Target, an acyl-CoA thioesterase from Hyphomicrobiales: MFRTTLPLRFGDCDPSGIAYYPSYLKLMDGAIEDFFESLGAPRRRMIEETRIGTPTITLELTFLKPGFQGDILHFAIAVRTIGRTSLDLGHTVSTNGDTLWTARHRLVATDLDTHTSRPWPDDLRQKLLPHLET

Starting minibinder, 93 residues: DPFIRLRLSFTFDRDDDNFRKIKVKFIITDGDKITEFDFDIEVSEDQTKEELDEQLEDILDKYADQFDNNGYGGDMFENIKGLVQYAIKLAFR

The site combined an exposed strand, I57 to F63 of the target, with a neighbouring helical surface bearing Y21, P22, L25, K26 and D29. The binder's first strand paired with the target strand through backbone hydrogen bonds, while its second helix lay against the helical surface. All structures and effects on binding here were computed, not measured. Each variant was compared with the template, the best design up to that point.

## Variant 1

L8→K + L83→I + A91→S altered the binder's strand and helix. L8 had paired with the backbone of target L61, L83 had nestled among target Y21, P22, L25 and F63, and A91 had grazed target P55 and T56. For binding, the combination was predicted to be detrimental. K8 kept the pairing and S91 remained peripheral, but I83 no longer reached target L25. Poorer hydrophobic packing or the new charge on the strand may have been responsible.

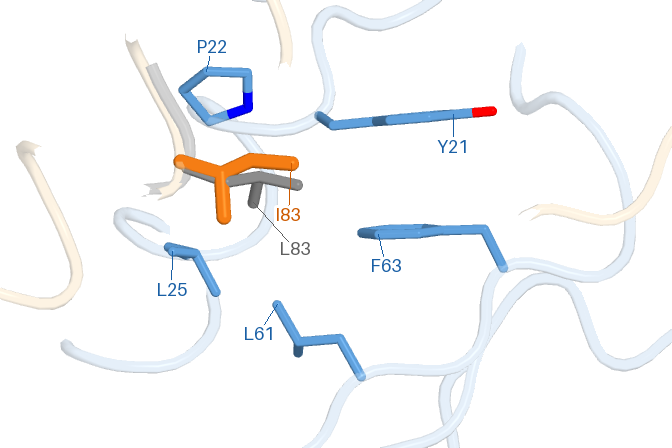
L83→I near target Y21, P22, L25, L61 and F63, with the old side chain gray, the new one orange and target residues blue. Dashes in these pictures mark polar contacts in a single prediction; only those that persist from model to model count as bonds in the text.

## Variant 2

N79→Q lengthened a helix residue that had rested against target Y21 and hydrogen-bonded to its backbone. Computed affinity held steady. Q79 preserved the bond and also reached target Y20, suggesting that either amide could serve. The template kept N79.

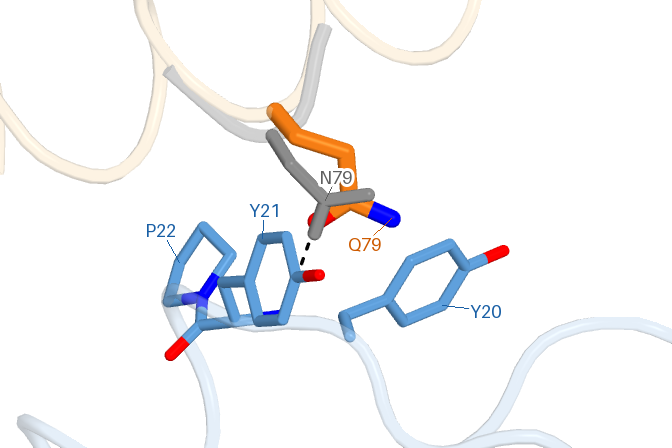
N79→Q beside target Y20, Y21 and P22.

## Variant 3

In L6→F + N79→D + G82→L, the strand's L6 had touched target Y21 and F63 and paired with the F63 backbone. N79 had bonded to target Y21, and G82 had skirted target P22. The target was expected to find this variant a looser partner. L82 met P22, but F6 lost the backbone pairing and D79 the hydrogen bond. Aspartate lacks asparagine's donor group, a plausible contributor, though no mutation was isolated.

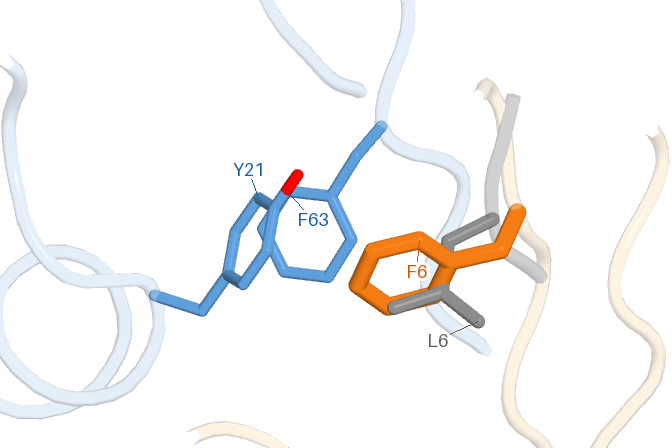
L6→F with target Y21 and F63.

## Variant 4

L6→I placed an isomer at the strand position touching target Y21 and F63. The prediction was parity with the template, which kept L6. I6 still met Y21, but left F63 and paired with the backbone of target L61 instead. This end of the strand apparently had some freedom in how it aligned.

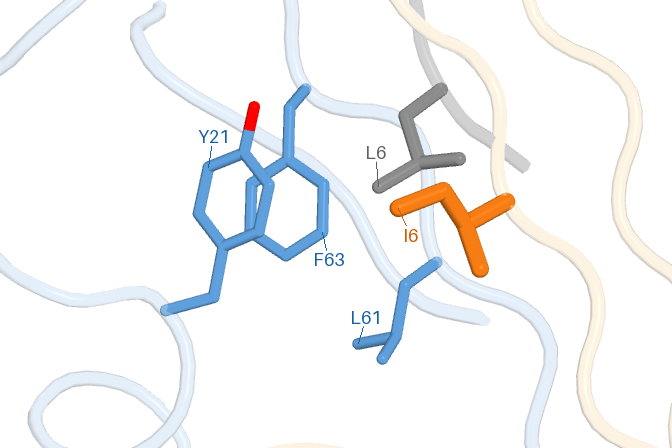
L6→I near target Y21, L61 and F63, with the old binder superposed on the new pose.

## Variant 5

I4→V + M76→I + L83→F changed the binder's I4, which had no lasting target contact, M76, which had brushed target Y21, and L83, in the hydrophobic patch around target L25. The modelled effect on binding was unfavourable. V4 and I76 made no persistent contact, while F83 added target L61 to leucine's partners. Wider contact had brought no net benefit, perhaps because the ring crowded the patch.

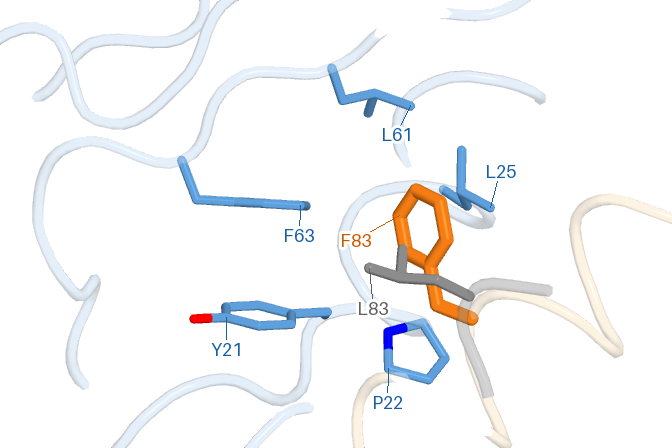
L83→F among target Y21, P22, L25, L61 and F63.

## Variant 6

F12→A removed a ring from the binder's strand, where it had lain against target T56 and I57 while the backbone paired with I57. Predicted affinity went up, and this variant became the template. A12 kept the pairing without the side-chain contacts. Elsewhere, L8 gained contact with target L61 and N79 with target Y20, although R7 lost a salt bridge to target E60. Removing the bulk probably let the strands settle together more comfortably.

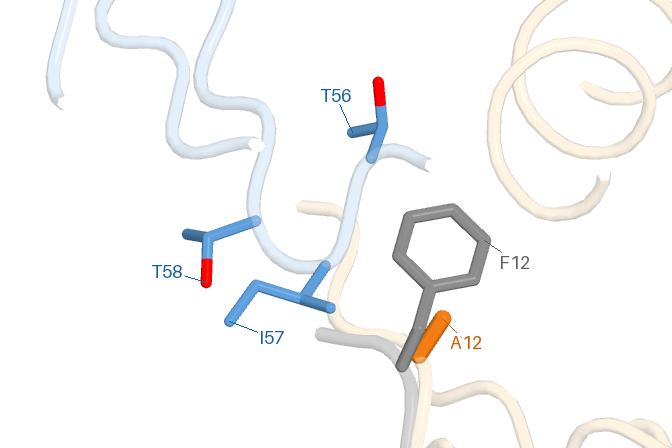
F12→A opposite target T56, I57 and T58.

## Variant 7

A12→G removed the remaining methyl group from the residue paired with target I57. The model made this a weaker partner for the target. G12 had no lasting contact and the binder shifted, with I4 replacing L6 opposite target F63 and L6 pairing with target L61. Glycine's flexibility probably loosened the strand where alanine had held it in register.

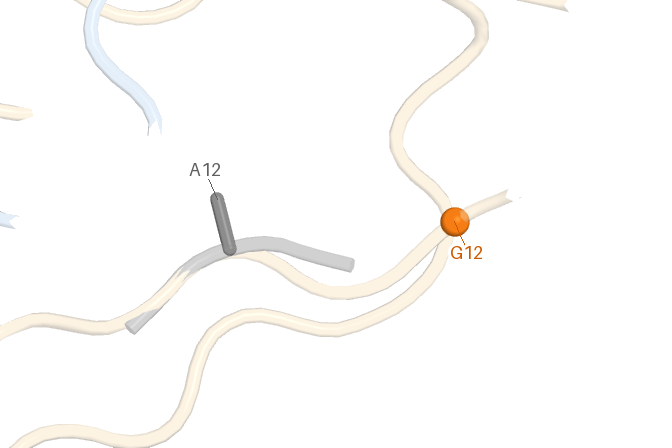
A12→G, with the old binder superposed on the new pose and no target residue near enough to draw.

## Variant 8

R20→K + N79→L + A91→D involved two marginal binder residues, R20 near target P55 and A91 near P55 and T56, along with N79, the hydrogen-bond partner of target Y21. The computed result was a large loss relative to the template. L79 touched target Y21 and P22 but lacked the bond, K20 fell out of contact, and the strand slipped in register. Losing the amide may have mattered, as may placing a carboxylate at the rim of the interface.

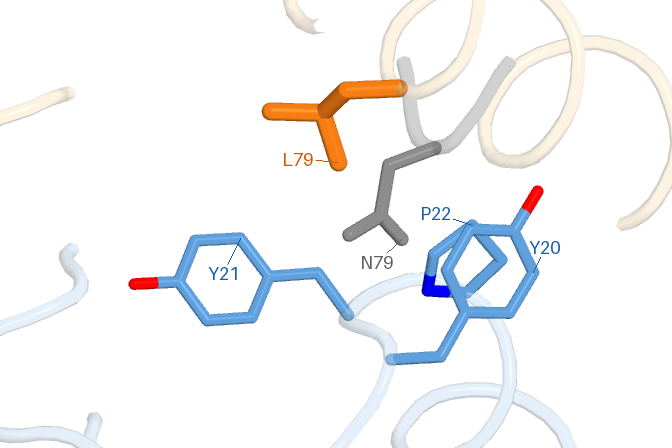
L79 replacing N79 beside target Y20, Y21 and P22.

## Variant 9

F3→Y + R7→K + R93→Q reached both ends of the binder. F3 had grazed target L64 and R7 had leaned on target T62. R93 had formed salt bridges with target D29 and E33 and hydrogen bonds with T54, while lying close to the like-charged R43. The set was predicted to be neutral for binding and was not adopted. Y3 stayed peripheral, K7 still met T62, and Q93 hydrogen-bonded only to D29. Relief from repulsion by R43 may have offset the lost salt bridges.

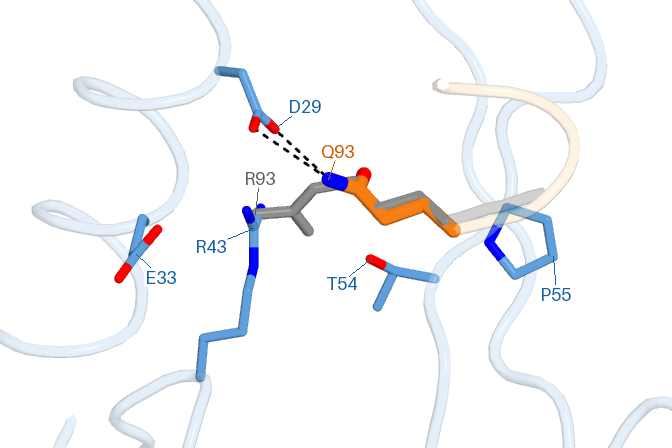
R93→Q with target D29, E33, R43, T54 and P55.

## Variant 10

Before F3→Q + R5→I + L8→Y, the binder's F3 had brushed target L64, R5 had rested on it, and L8 had both paired with and touched target L61. Modelled affinity stayed level, so the template stood. Q3 and I5 made little or no contact, while Y8 preserved leucine's interactions with L61. A single aromatic ring seemed tolerable there, at least in this combination.

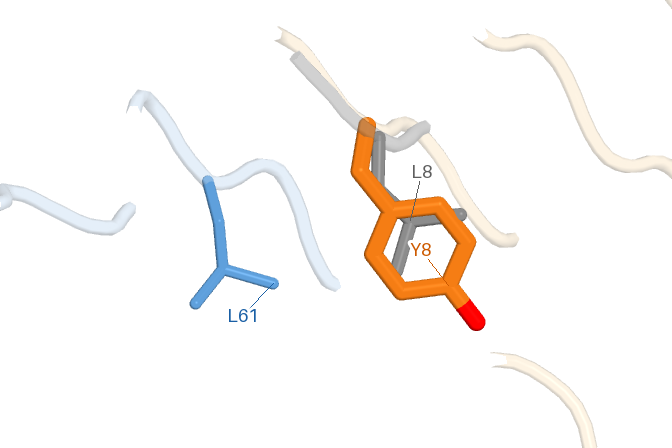
L8→Y beside target L61.

## Variant 11

F3→Y + A12→G + R93→H altered the binder's F3, near target L64, A12, paired with target I57, and R93, bridged to target D29 and E33. The target was predicted to find this a much looser partner. Y3 met target T62 and L64, but G12 lost its pairing, H93 made only glancing contacts, and I4 again displaced L6 opposite target F63. Glycine had been unfavourable alone, and weakening the terminal contacts may have compounded its effect.

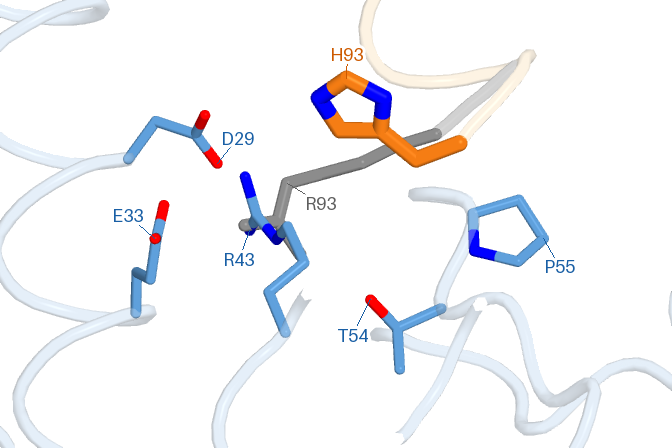
R93→H near target D29, E33, R43, T54 and P55.

## Variant 12

R5→M + L6→Y + A12→M fell entirely on the binder's strand, whose old residues had met target L64, Y21 and F63, and I57, respectively. Computed binding fell below the template's. M5 lost contact, Y6 traded its F63 pairing for a hydrogen bond to target Y21, and M12 touched target T56 while pairing with L59 rather than I57. The larger side chains at 6 and 12 may have disturbed the strand's alignment.

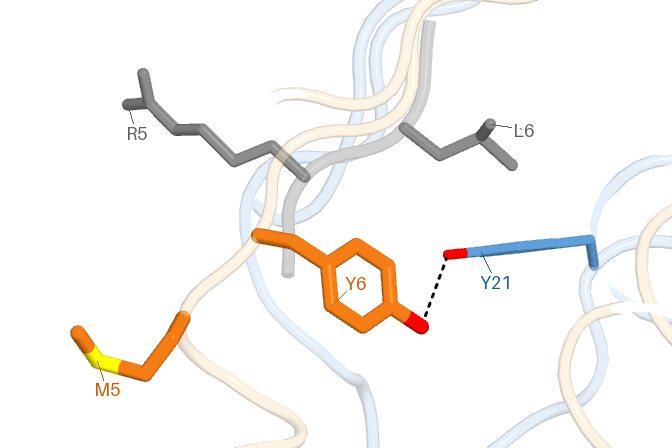
L6→Y + R5→M near target Y21, with the old binder superposed on the new pose.

## Variant 13

L8→W enlarged the strand residue lying against target L61. The mutation was predicted to harm binding. W8 kept its backbone pairing and spread across target L25, L59, L61 and F63, so lost contact did not explain the result. The indole may have been too bulky for a patch shared with the binder's L83.

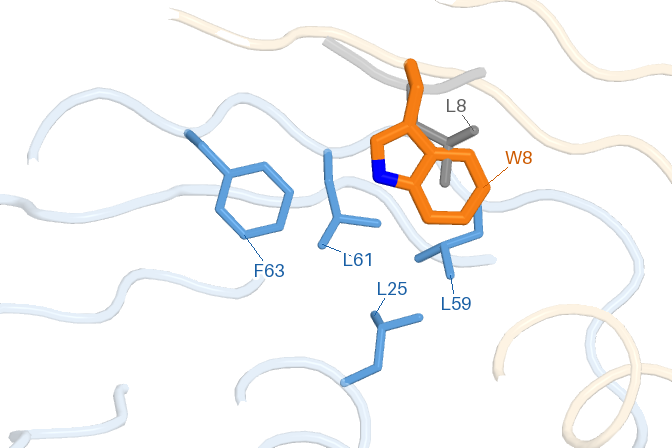
L8→W among target L25, L59, L61 and F63.

## Variant 14

L8→A + E45→R + D61→S shortened the side chain facing target L61 and replaced two acidic binder residues, in a loop and the first helix, that had no lasting target contact. Expected affinity rose, and all three mutations entered the template. A8 still paired with and touched target L61, and the binder's D17 gained a hydrogen bond to target H115. R45 and S61 stayed out of contact. An easier strand fit or the reduced negative charge could have helped, but their shares could not be separated.

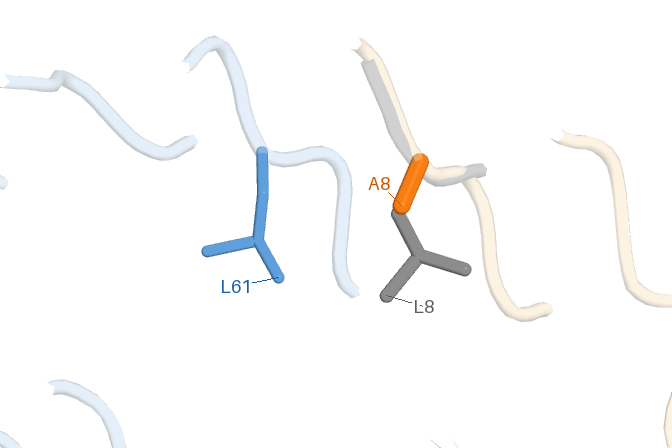
L8→A beside target L61.

## Variant 15

In A12→K + D17→N + L90→I, A12 had paired with target I57, the loop residue D17 had bonded to target H115, and the helix residue L90 had touched target D29 and bonded to the T56 backbone. The model indicated a far weaker partner for the target. K12 abandoned I57 for the H115 backbone, N17 lost its hydrogen bond, and I90 leaned toward T56 instead of D29. The binder shifted, possibly because lysine fitted poorly where alanine had sat.

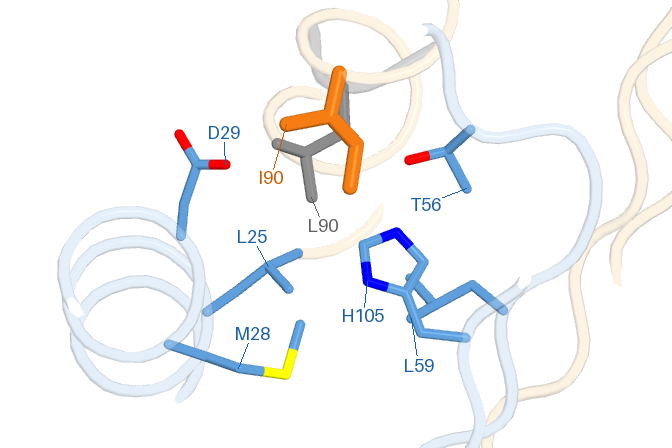
L90→I amid target L25, M28, D29, T56, L59 and H105.

## Variant 16

N79→Q was applied to the current template, where N79 touched target Y20 and Y21 and bonded to the Y21 backbone. Predicted binding matched the template's, and N79 stayed. Q79 kept these interactions and also reached target P22. The amide appeared to matter more than its reach.

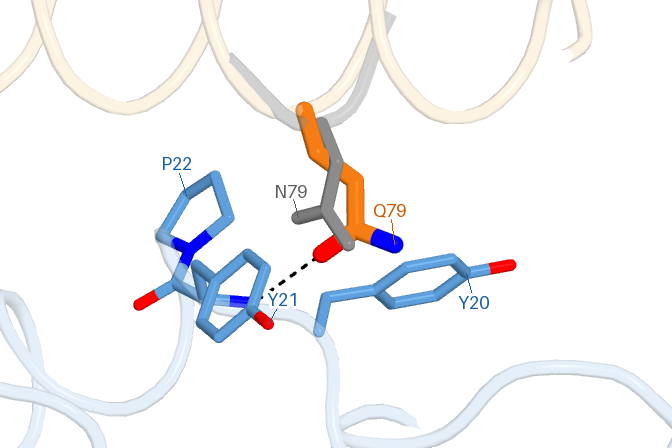
N79→Q with target Y20, Y21 and P22.

## Variant 17

L83→F, this time alone, replaced a helix leucine touching target Y21, L25 and L61. Its computed effect on binding was detrimental. F83 added target P22 and F63, but the binder's A8 lost its side-chain contact with target L61. The ring probably crowded the junction of helix and strand, consistent with variant 5.

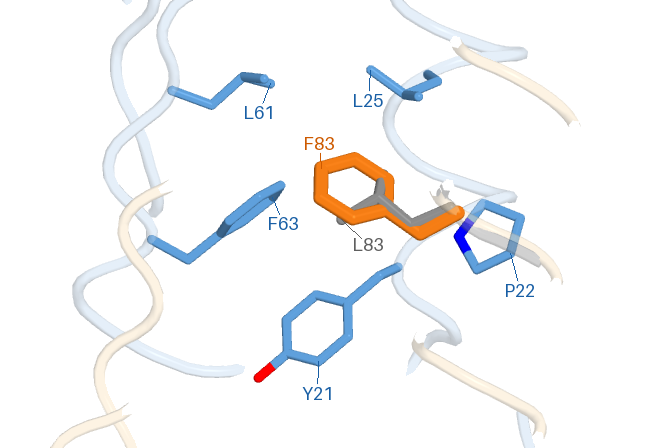
L83→F against target Y21, P22, L25, L61 and F63.

## The final design

The best design was variant 14, carrying L8→A + F12→A + E45→R + D61→S. It was predicted to bind far better than the starting design, with a confidently modelled interface.

Final sequence: DPFIRLRASFTADRDDDNFRKIKVKFIITDGDKITEFDFDIEVSRDQTKEELDEQLEDILSKYADQFDNNGYGGDMFENIKGLVQYAIKLAFR

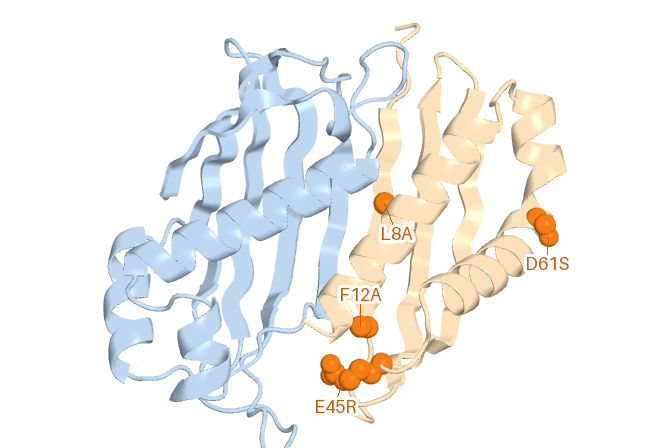
The final complex, with the target pale blue, the binder pale orange and the side chains that differ from the start as orange spheres.

The predictions favoured a binder strand paired through positions 6, 8, 10 and 12 with the backbone of target F63, L61, L59 and I57. Alanine suited position 12, outperforming both phenylalanine and glycine, while methionine and lysine appeared only in weaker combinations. Position 8 accepted alanine, leucine or tyrosine, but tryptophan was unfavourable. Position 6 accepted leucine or isoleucine, whereas aromatic residues there accompanied losses.

On the binder's helix, the models preferred leucine to phenylalanine at 83, facing target Y21, L25 and L61, and supported an amide at 79 for the Y21 backbone. The binder's F10, R14 and Y86 also carried the interface but were never varied, and D17 and L90 were changed only in one unfavourable combination. The salt bridges of R93 appeared dispensable when glutamine replaced it. Overall, the predictions favoured intact backbone pairing with modest side chains, avoiding glycine at 12 and extra bulk in the hydrophobic patch, even where that bulk touched more of the target.